# A helical minibinder against a YokE-like PH domain

## The starting design and its footprint

The starting design was a 92-residue minibinder that laid two of its helices against a YokE-like PH domain-containing protein from Pyramidobacter.

Target sequence: MPVSKEVVREQLRKIGPYHKWFTGKERRALPKIIDEGEVIEFLTSGYDGKKNTVLVVATNRRFMVLDSGIVYGSDDRIFPYGKINSIRGERGIFFGKLRISTAGVSGDDVVISWVRKTDIARMISTVSKNIALAKGE

Starting binder sequence: MESKMAKLLQEMYKEVEEIEKEIEKSGGEVSEEIMKKLRKMVSKFEKEVSEAEKALDENDEEDQSNLYLITEVIKELPKFALKYYIKKLRKQ

This is the structural model for those sequences.
């Protein structure tokens, strides 16, 4: 169910003012994607090596990698926390990288590069907490 | 569907990845030759971004996001080179 733009705007203000401005189209789609009662806990931006920049969103319910295709096409990478095995981060010399392993037999991790190094630890902490909660830990 | 800015983003991603692999092969050590490659790459992309920006549609939000990310990467690479160079001088 969609939520109001005001609800999402207030949630984003609480997170911080500068993490996500270069994925504005994806951020403006959030009211249509976020369910009633769902809370955005952290987000950042990066690049997955494909076409356009991506917005990486952790809510209290699910982890999402959004680009313009999510709004209009087939690039749907929305993962309930119960479907995530682990999230790993690398702070690297230049940039941070997030690697997400999902449940299944596939060897294909979701890899998001060029993430601000200062966002890596908070994203890992946020997602790991929610994975533990989803799995009854 | 691929714009000039999206192609430039992909190209820069590949070149940065190549330099990162060279650093990994050297055991994490950034040589003077790697620093030279970094400076050359930054100079190249500063020019290419400047040219691509002249043709950029201000209302194309995807390309504006691509431009911003490219610009952020270009800013960060010289900062890294400076940090490594300063650390090297202190060890000498």
């Amino acid at each position: 169910m969609p939520v109001s733009k005001e609800v999402v705007r207030e949630q984003l203000r609480k997170i911080g003012p500068y993490h996500k401005w270069f994925t504005g189209k994806e951020r403006r789609a959030l009211p249509k994607i976020i369910d009633e009662g769902e809370v955005i806990e952290f987000l950042t931006s990066g690049y997955d090596g494909k076409k356009n920049t991506v917005l990486v969103v952790a809510t209290n319910r699910r982890f999402m990698v959004l680009d313009s295709g999510i709004v209009y096409g087939s690039d749907d990478r929305i993962f309930p926390y119960g479907k995530i095995n682990s999230i790993r981060g690398e702070r690297g010399i230049f940039f941070g990288k997030l690697r997400i392993s999902t449940a299944g037999v596939s060897g294909d991790d979701v890899v998001i590069s060029w993430v601000r190094k200062t966002d890596i630890a908070r994203m890992i902490s946020t997602v790991s907490k929610n994975i533990a909660l989803a799995k009854g830990e | 569907m691929e714009s000039k800015m999206a192609k430039l983003l992909q190209e820069m991603y590949k070149e940065v990845e190549e330099i990162e692999k060279e650093i990994e092969k050297s055991g994490g050590e950034v040589s003077e030759e790697i620093m030279k490659k970094l400076r050359k790459m930054v100079s190249k992309f500063e020019k290419e971004v400047s040219e691509a920006e002249k043709a950029l549609d201000e209302n194309d939000e995807e390309d504006q996001s691509n431009l911003y990310l490219i610009t952020e990467v270009i800013k960060e690479l010289p900062k890294f080179a400076l940090k490594y160079y300063i650390k090297k001088l202190r060890k000498q």

On binder helix 1, L9, M12, Y13 and V16 gathered around the target's W114, while I19, E20 and I23 rested on the target's F94. Helix 3 ran alongside, placing L69 among the target's F22, Y47, T53 and W114, and V73, L77 and F80 against the loop carrying F94 and F95. Near the beginning of that helix, binder E61 and E62 formed salt bridges with the target's R28 and K25, respectively.

All structures and outcomes described here came from computation, not from an assay. Each variant was built on the running best and compared with it. Changes always refer to binder residues.

## The aromatic patch around the target's W114

The predicted effect of L69F on binding was neutral, and the change was not kept. The phenylalanine retained the target's Y47, T53 and W114, exchanging F22 for W21, S45 and G46. Elsewhere, binder E62 and N66 each lost a hydrogen bond. The site apparently had room for a larger hydrophobic side chain but offered no net reward for it.

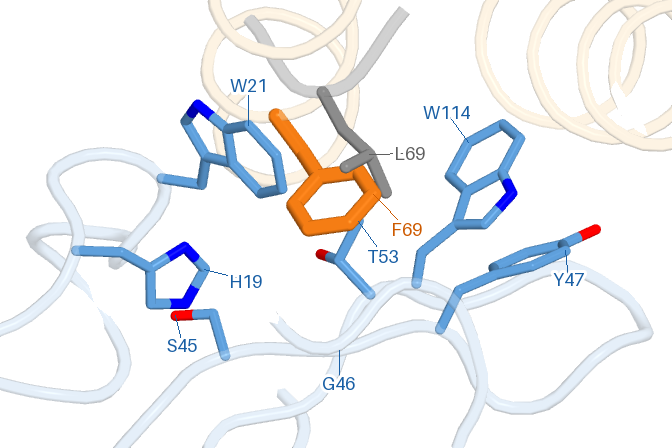
L69F beside the target's W21, Y47, T53 and W114, with the old side chain gray, the new one orange and target residues blue. Throughout, dashed lines are the polar contacts of just the one model drawn; the text follows the consensus of the predictions, so the two can differ.

With E20K/V73E swapped in, the design became a far weaker binder in the prediction, and the pair was discarded. No reliable pose emerged. V73 had lain against the target's F95 and W114, where a carboxylate would probably be costly to bury, but the charge reversal beside the target's F94 may also have contributed.

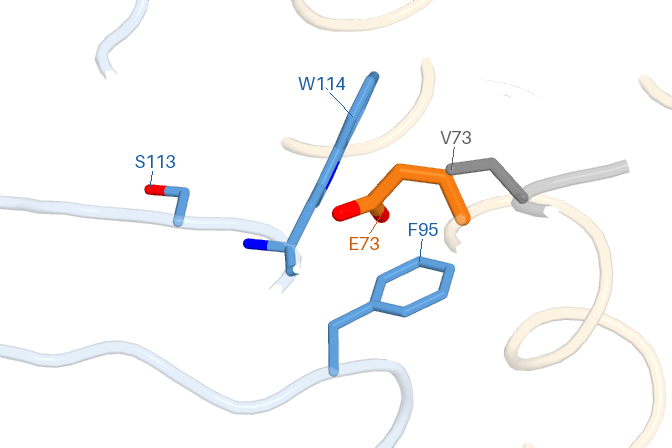
V73E near the target's F95, S113 and W114, with the variant laid onto the earlier design's pose.

When L9V/Y13F was tried, modelled binding dropped sharply, leaving the starting design in place. This variant could not be positioned with confidence either. Valine shortened a side chain that had reached the target's Y47 and W114, and phenylalanine lacked the hydroxyl with which Y13 could bond to the target's S113. Either loss might have mattered.

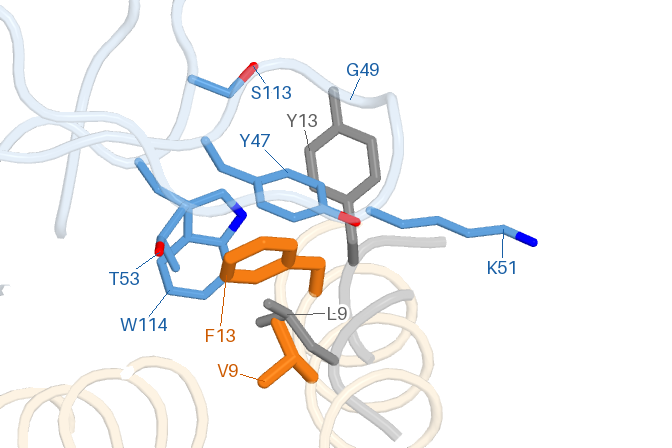
Y13F and L9V with the target's Y47, K51, S113 and W114.

## The polar margins

E62Q, placed in the running best, shifted predicted binding favorably and was carried forward. At the start of helix 3, the glutamate had paired with the target's K25 and hydrogen-bonded to its S68. Glutamine gave up the salt bridge, kept S68 and added a hydrogen bond to the target's T53, against which binder S65 now packed. An amide, able both to donate and to accept hydrogen bonds, may have suited these hydroxyl groups better than a charge did.

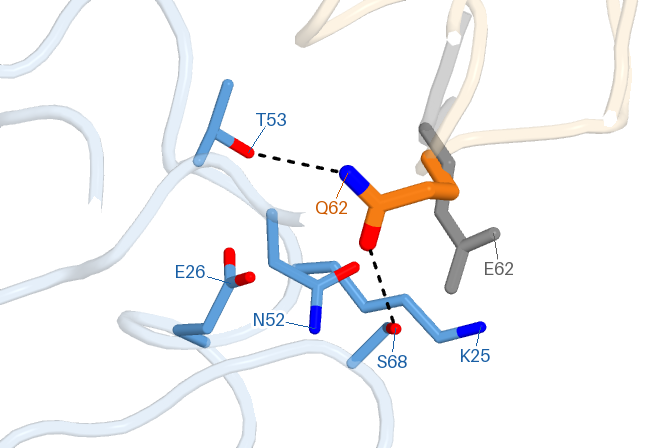
E62Q among the target's K25, N52, T53 and S68.

It seemed that E20D/N66R left computed affinity higher, and this variant became the running best. The shorter aspartate kept its contact with the target's F94, and also packed against I93 and hydrogen-bonded to its backbone. On helix 3, N66 had by then only grazed the target's T53, whereas arginine reached the backbone of K51 and bonded to N52. Binder E76 also gained a salt bridge with the target's R116. Both changes added polar contacts, so neither could be credited alone.

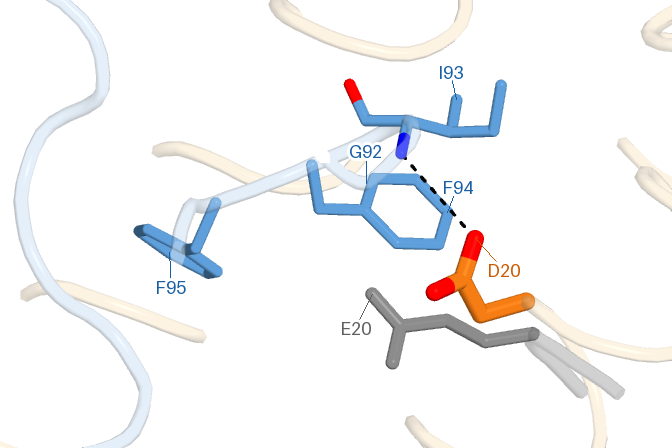
E20D beside the target loop formed by G92, I93, F94 and F95.

## The centre of the helix pair

The L69F/A81S combination compromised predicted affinity and was set aside. F69 kept all of the leucine's partners and added the target's G46. Serine lost the alanine's faint contact with the target's F94, and binder D20 and I23 also came away from that ring. Since L69F alone had been neutral, a loosened hold on F94 was a plausible cause, although the earlier comparison had used a different background.

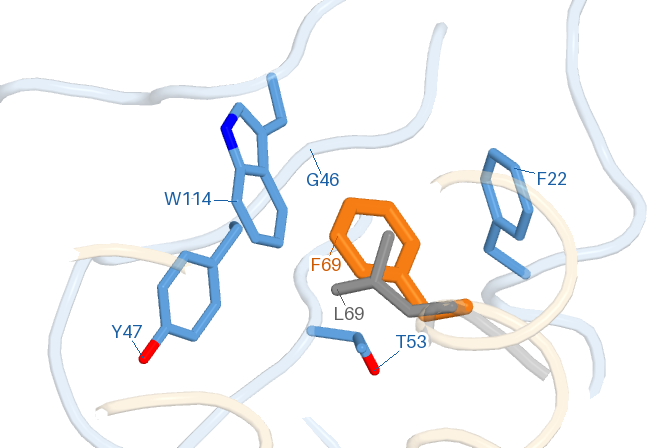
L69F with the target's F22, G46, Y47, T53 and W114.

The computed effect of Y13M/R66K on binding was strongly negative, and neither change was retained. Methionine still met the target's Y47 and W114 but lost G49 and the hydrogen bond to S113. Lysine merely brushed the target's K51 and N52, where arginine had made hydrogen bonds. Binder Q10 also let go of the target's K50. The variant thus appeared to weaken the anchoring of both helices at once.

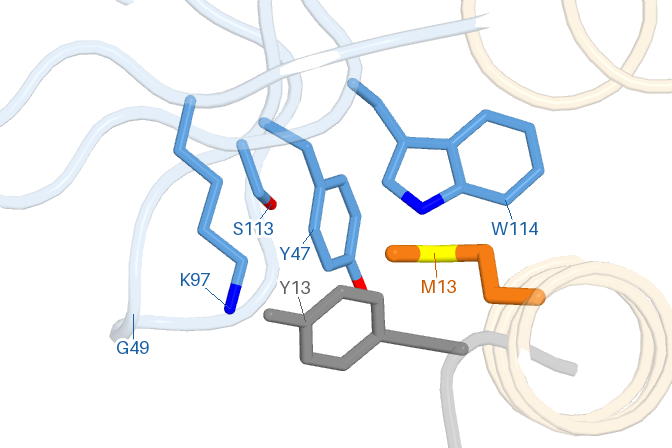
Y13M facing the target's Y47, G49, K97, S113 and W114.

With L9M swapped in, the design was predicted to bind much like the running best, which was retained. Methionine stayed on the target's Y47 and traded W114 for K51. A long, flexible hydrophobic side chain seemed an adequate substitute here, even without the tryptophan contact.

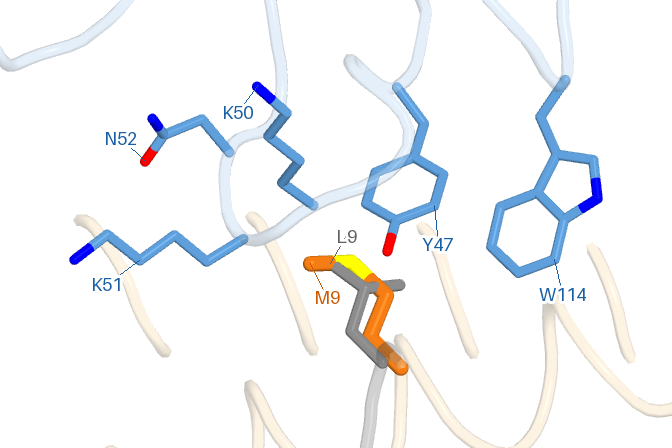
L9M among the target's Y47, K50, K51 and W114.

## Helix 3 and the loop before it

When E61D/E76P was tried, modelled binding fell, and the pair was dropped. In the loop, aspartate moved the salt bridge from the target's R28 to K25. Proline removed the salt bridge between binder E76 and the target's R116 and, lacking a backbone amide hydrogen, may have distorted helix 3. Binder D20 also lost the target's I93. Proline was the more obvious suspect, but it was not tested alone.

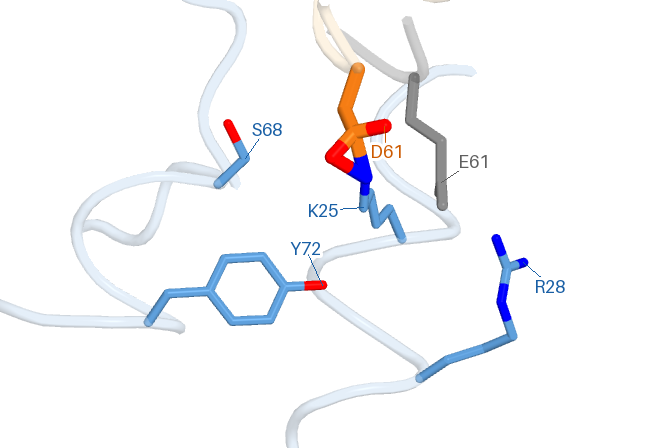
E61D near the target's K25, R28 and S68.

L69K, introduced into the running best, shifted predicted binding very unfavorably and was rejected. No dependable pose was obtained. The leucine had been surrounded by the target's F22, Y47, T53 and W114. Because phenylalanine had been tolerated there, the likely problem was a charge buried among aromatic rings, rather than size.

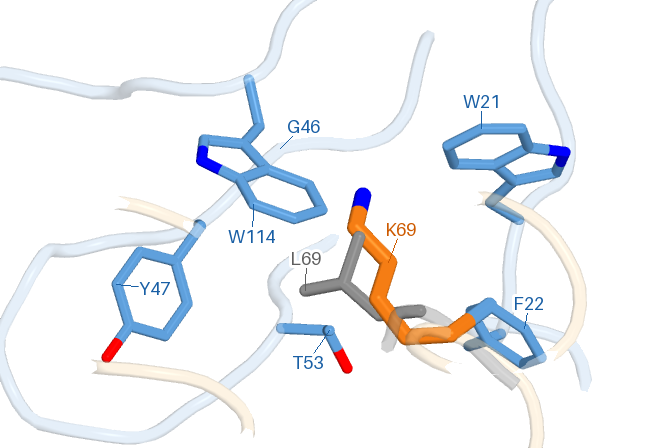
L69K with the target's F22, Y47, T53 and W114.

E72L/F80D appeared to leave computed affinity about where it was and was not adopted. Leucine gave up the glutamate's contacts with the target's H19, W21 and R116 and settled against F22. Aspartate still touched the target's F94 but no longer F95, and binder D20 lost its bond to the target's I93 backbone. The contacts did not explain why so many losses cost so little.

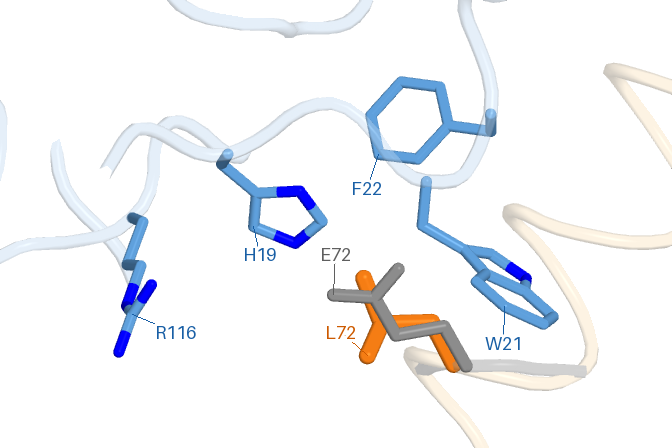
E72L among the target's H19, W21, F22 and R116.

## The residues facing the target's Y47, T53 and W114

The Y13H/S65A pair lowered predicted affinity, so the running best stood. Histidine preserved the hydrogen bond to the target's S113 and the packing on Y47 and W114, but did not reach G49. Alanine could not maintain the serine's bond to the backbone of the target's F22, and the salt bridge from binder E76 disappeared. Keeping the S113 bond was not enough, though the decline could have come from either change.

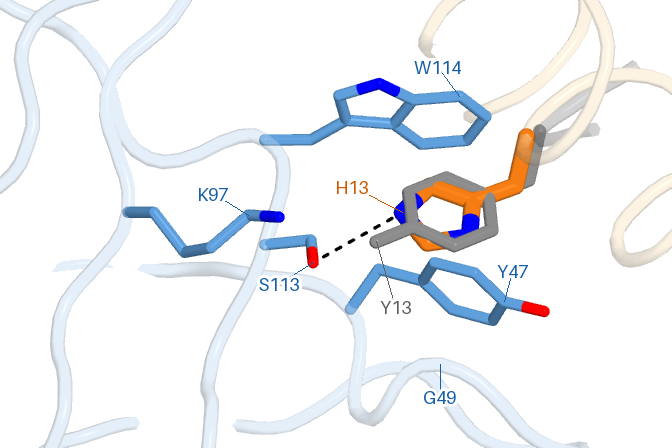
Y13H beside the target's Y47, G49, S113 and W114.

The effect of V16M on modelled binding was negative, and valine was kept. Midway along helix 1, methionine extended from the target's W114 to touch F94 as well, but binder D20 and I23 both lost F94. The longer side chain may have displaced its neighbours, so that one new contact came at the expense of established ones.

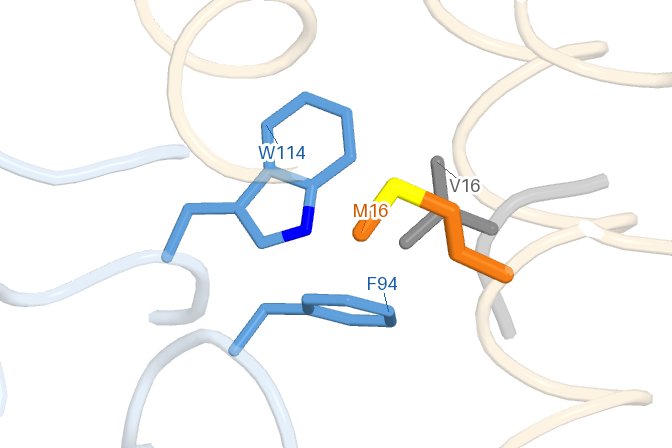
V16M with the target's F94 and W114.

Swapping in L9A/L69A gave a far weaker predicted binder, which was not pursued. Its position on the target was uncertain. Both leucines had packed against the target's Y47 and W114, and methyl groups probably left that surface poorly filled. This agreed with the tolerance of methionine at 9 and phenylalanine at 69, without showing which truncation mattered more.

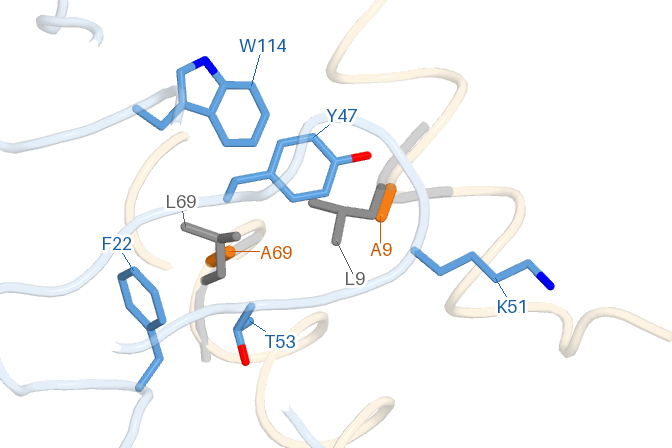
L69A and L9A near the target's F22, Y47, T53 and W114, with the variant laid onto the earlier design's pose.

## The two ends of helix 3

When E61P/F80V was tried, modelled binding rose, and both changes entered the running best. Proline abandoned the salt bridge to the target's R28, but made a backbone hydrogen bond to K25 and packed against the target's S68. It may also have stiffened the loop. Valine kept the target's F94 and exchanged F95 for I93. Binder D20 gained a bond to the target's F94 backbone, and Y13 gained one to the target's K97. The smaller residue at 80 perhaps let the target loop sit closer, but the two contributions were not separated.

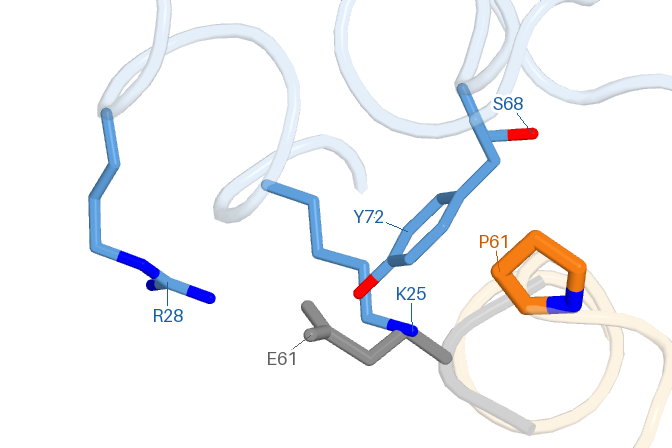
E61P near the target's K25, R28 and S68.

The K87R change spared predicted affinity without improving it, and was not kept. Neither side chain made a persistent contact with the target, as suited a position beyond the footprint. Binder Y13 lost its bond to the target's K97 at no apparent cost.

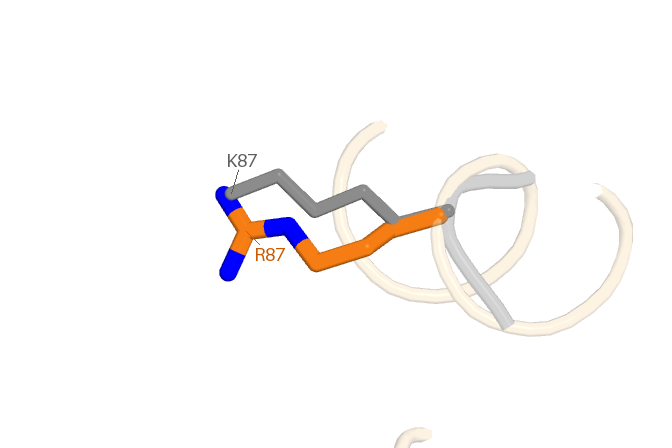
K87R, with no target residue close enough to be drawn.

## The interface as a whole

The best design overall carried E20D/E61P/E62Q/N66R/F80V. It was predicted to bind far better than the starting design, with a confidently modelled interface.

Final binder sequence: MESKMAKLLQEMYKEVEEIDKEIEKSGGEVSEEIMKKLRKMVSKFEKEVSEAEKALDENDPQDQSRLYLITEVIKELPKVALKYYIKKLRKQ

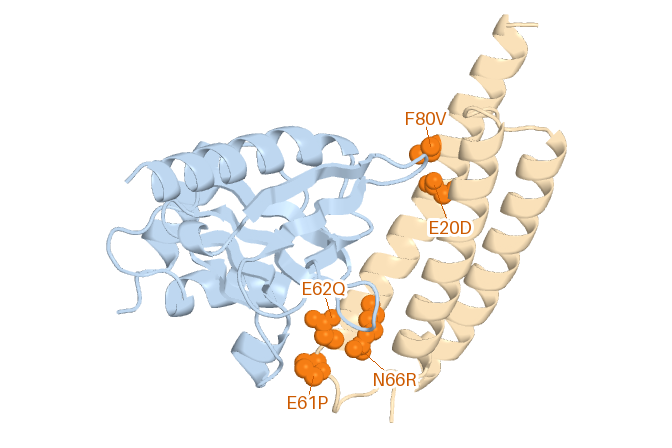
The whole final complex, with the target pale blue, the binder pale orange and side chains that differ from the start as orange spheres.

The predictions favored a hydrophobic centre over the target's Y47 and W114: leucine or methionine at binder position 9, leucine or phenylalanine at 69, and valines at 16 and 73. Tyrosine at 13 combined packing with a hydrogen bond. Every variant replacing it fared worse, though each carried a second change.

At the margins, the predictions favored close polar contacts. Glutamine at 62, beside the target's T53 and S68, was the only improvement isolated by a single change. Aspartate at 20 with arginine at 66 engaged the backbones of two target loops, and proline at 61 with valine at 80 suited the ends of helix 3. The original salt bridges to the target's K25 and R28 appeared dispensable, and positions 72 and 87 seemed permissive.

The predictions argued against a charge at 69, truncation of both central leucines and extra length at 16. With less certainty, because other changes accompanied them, they also disfavored a charge at 73 and proline within helix 3.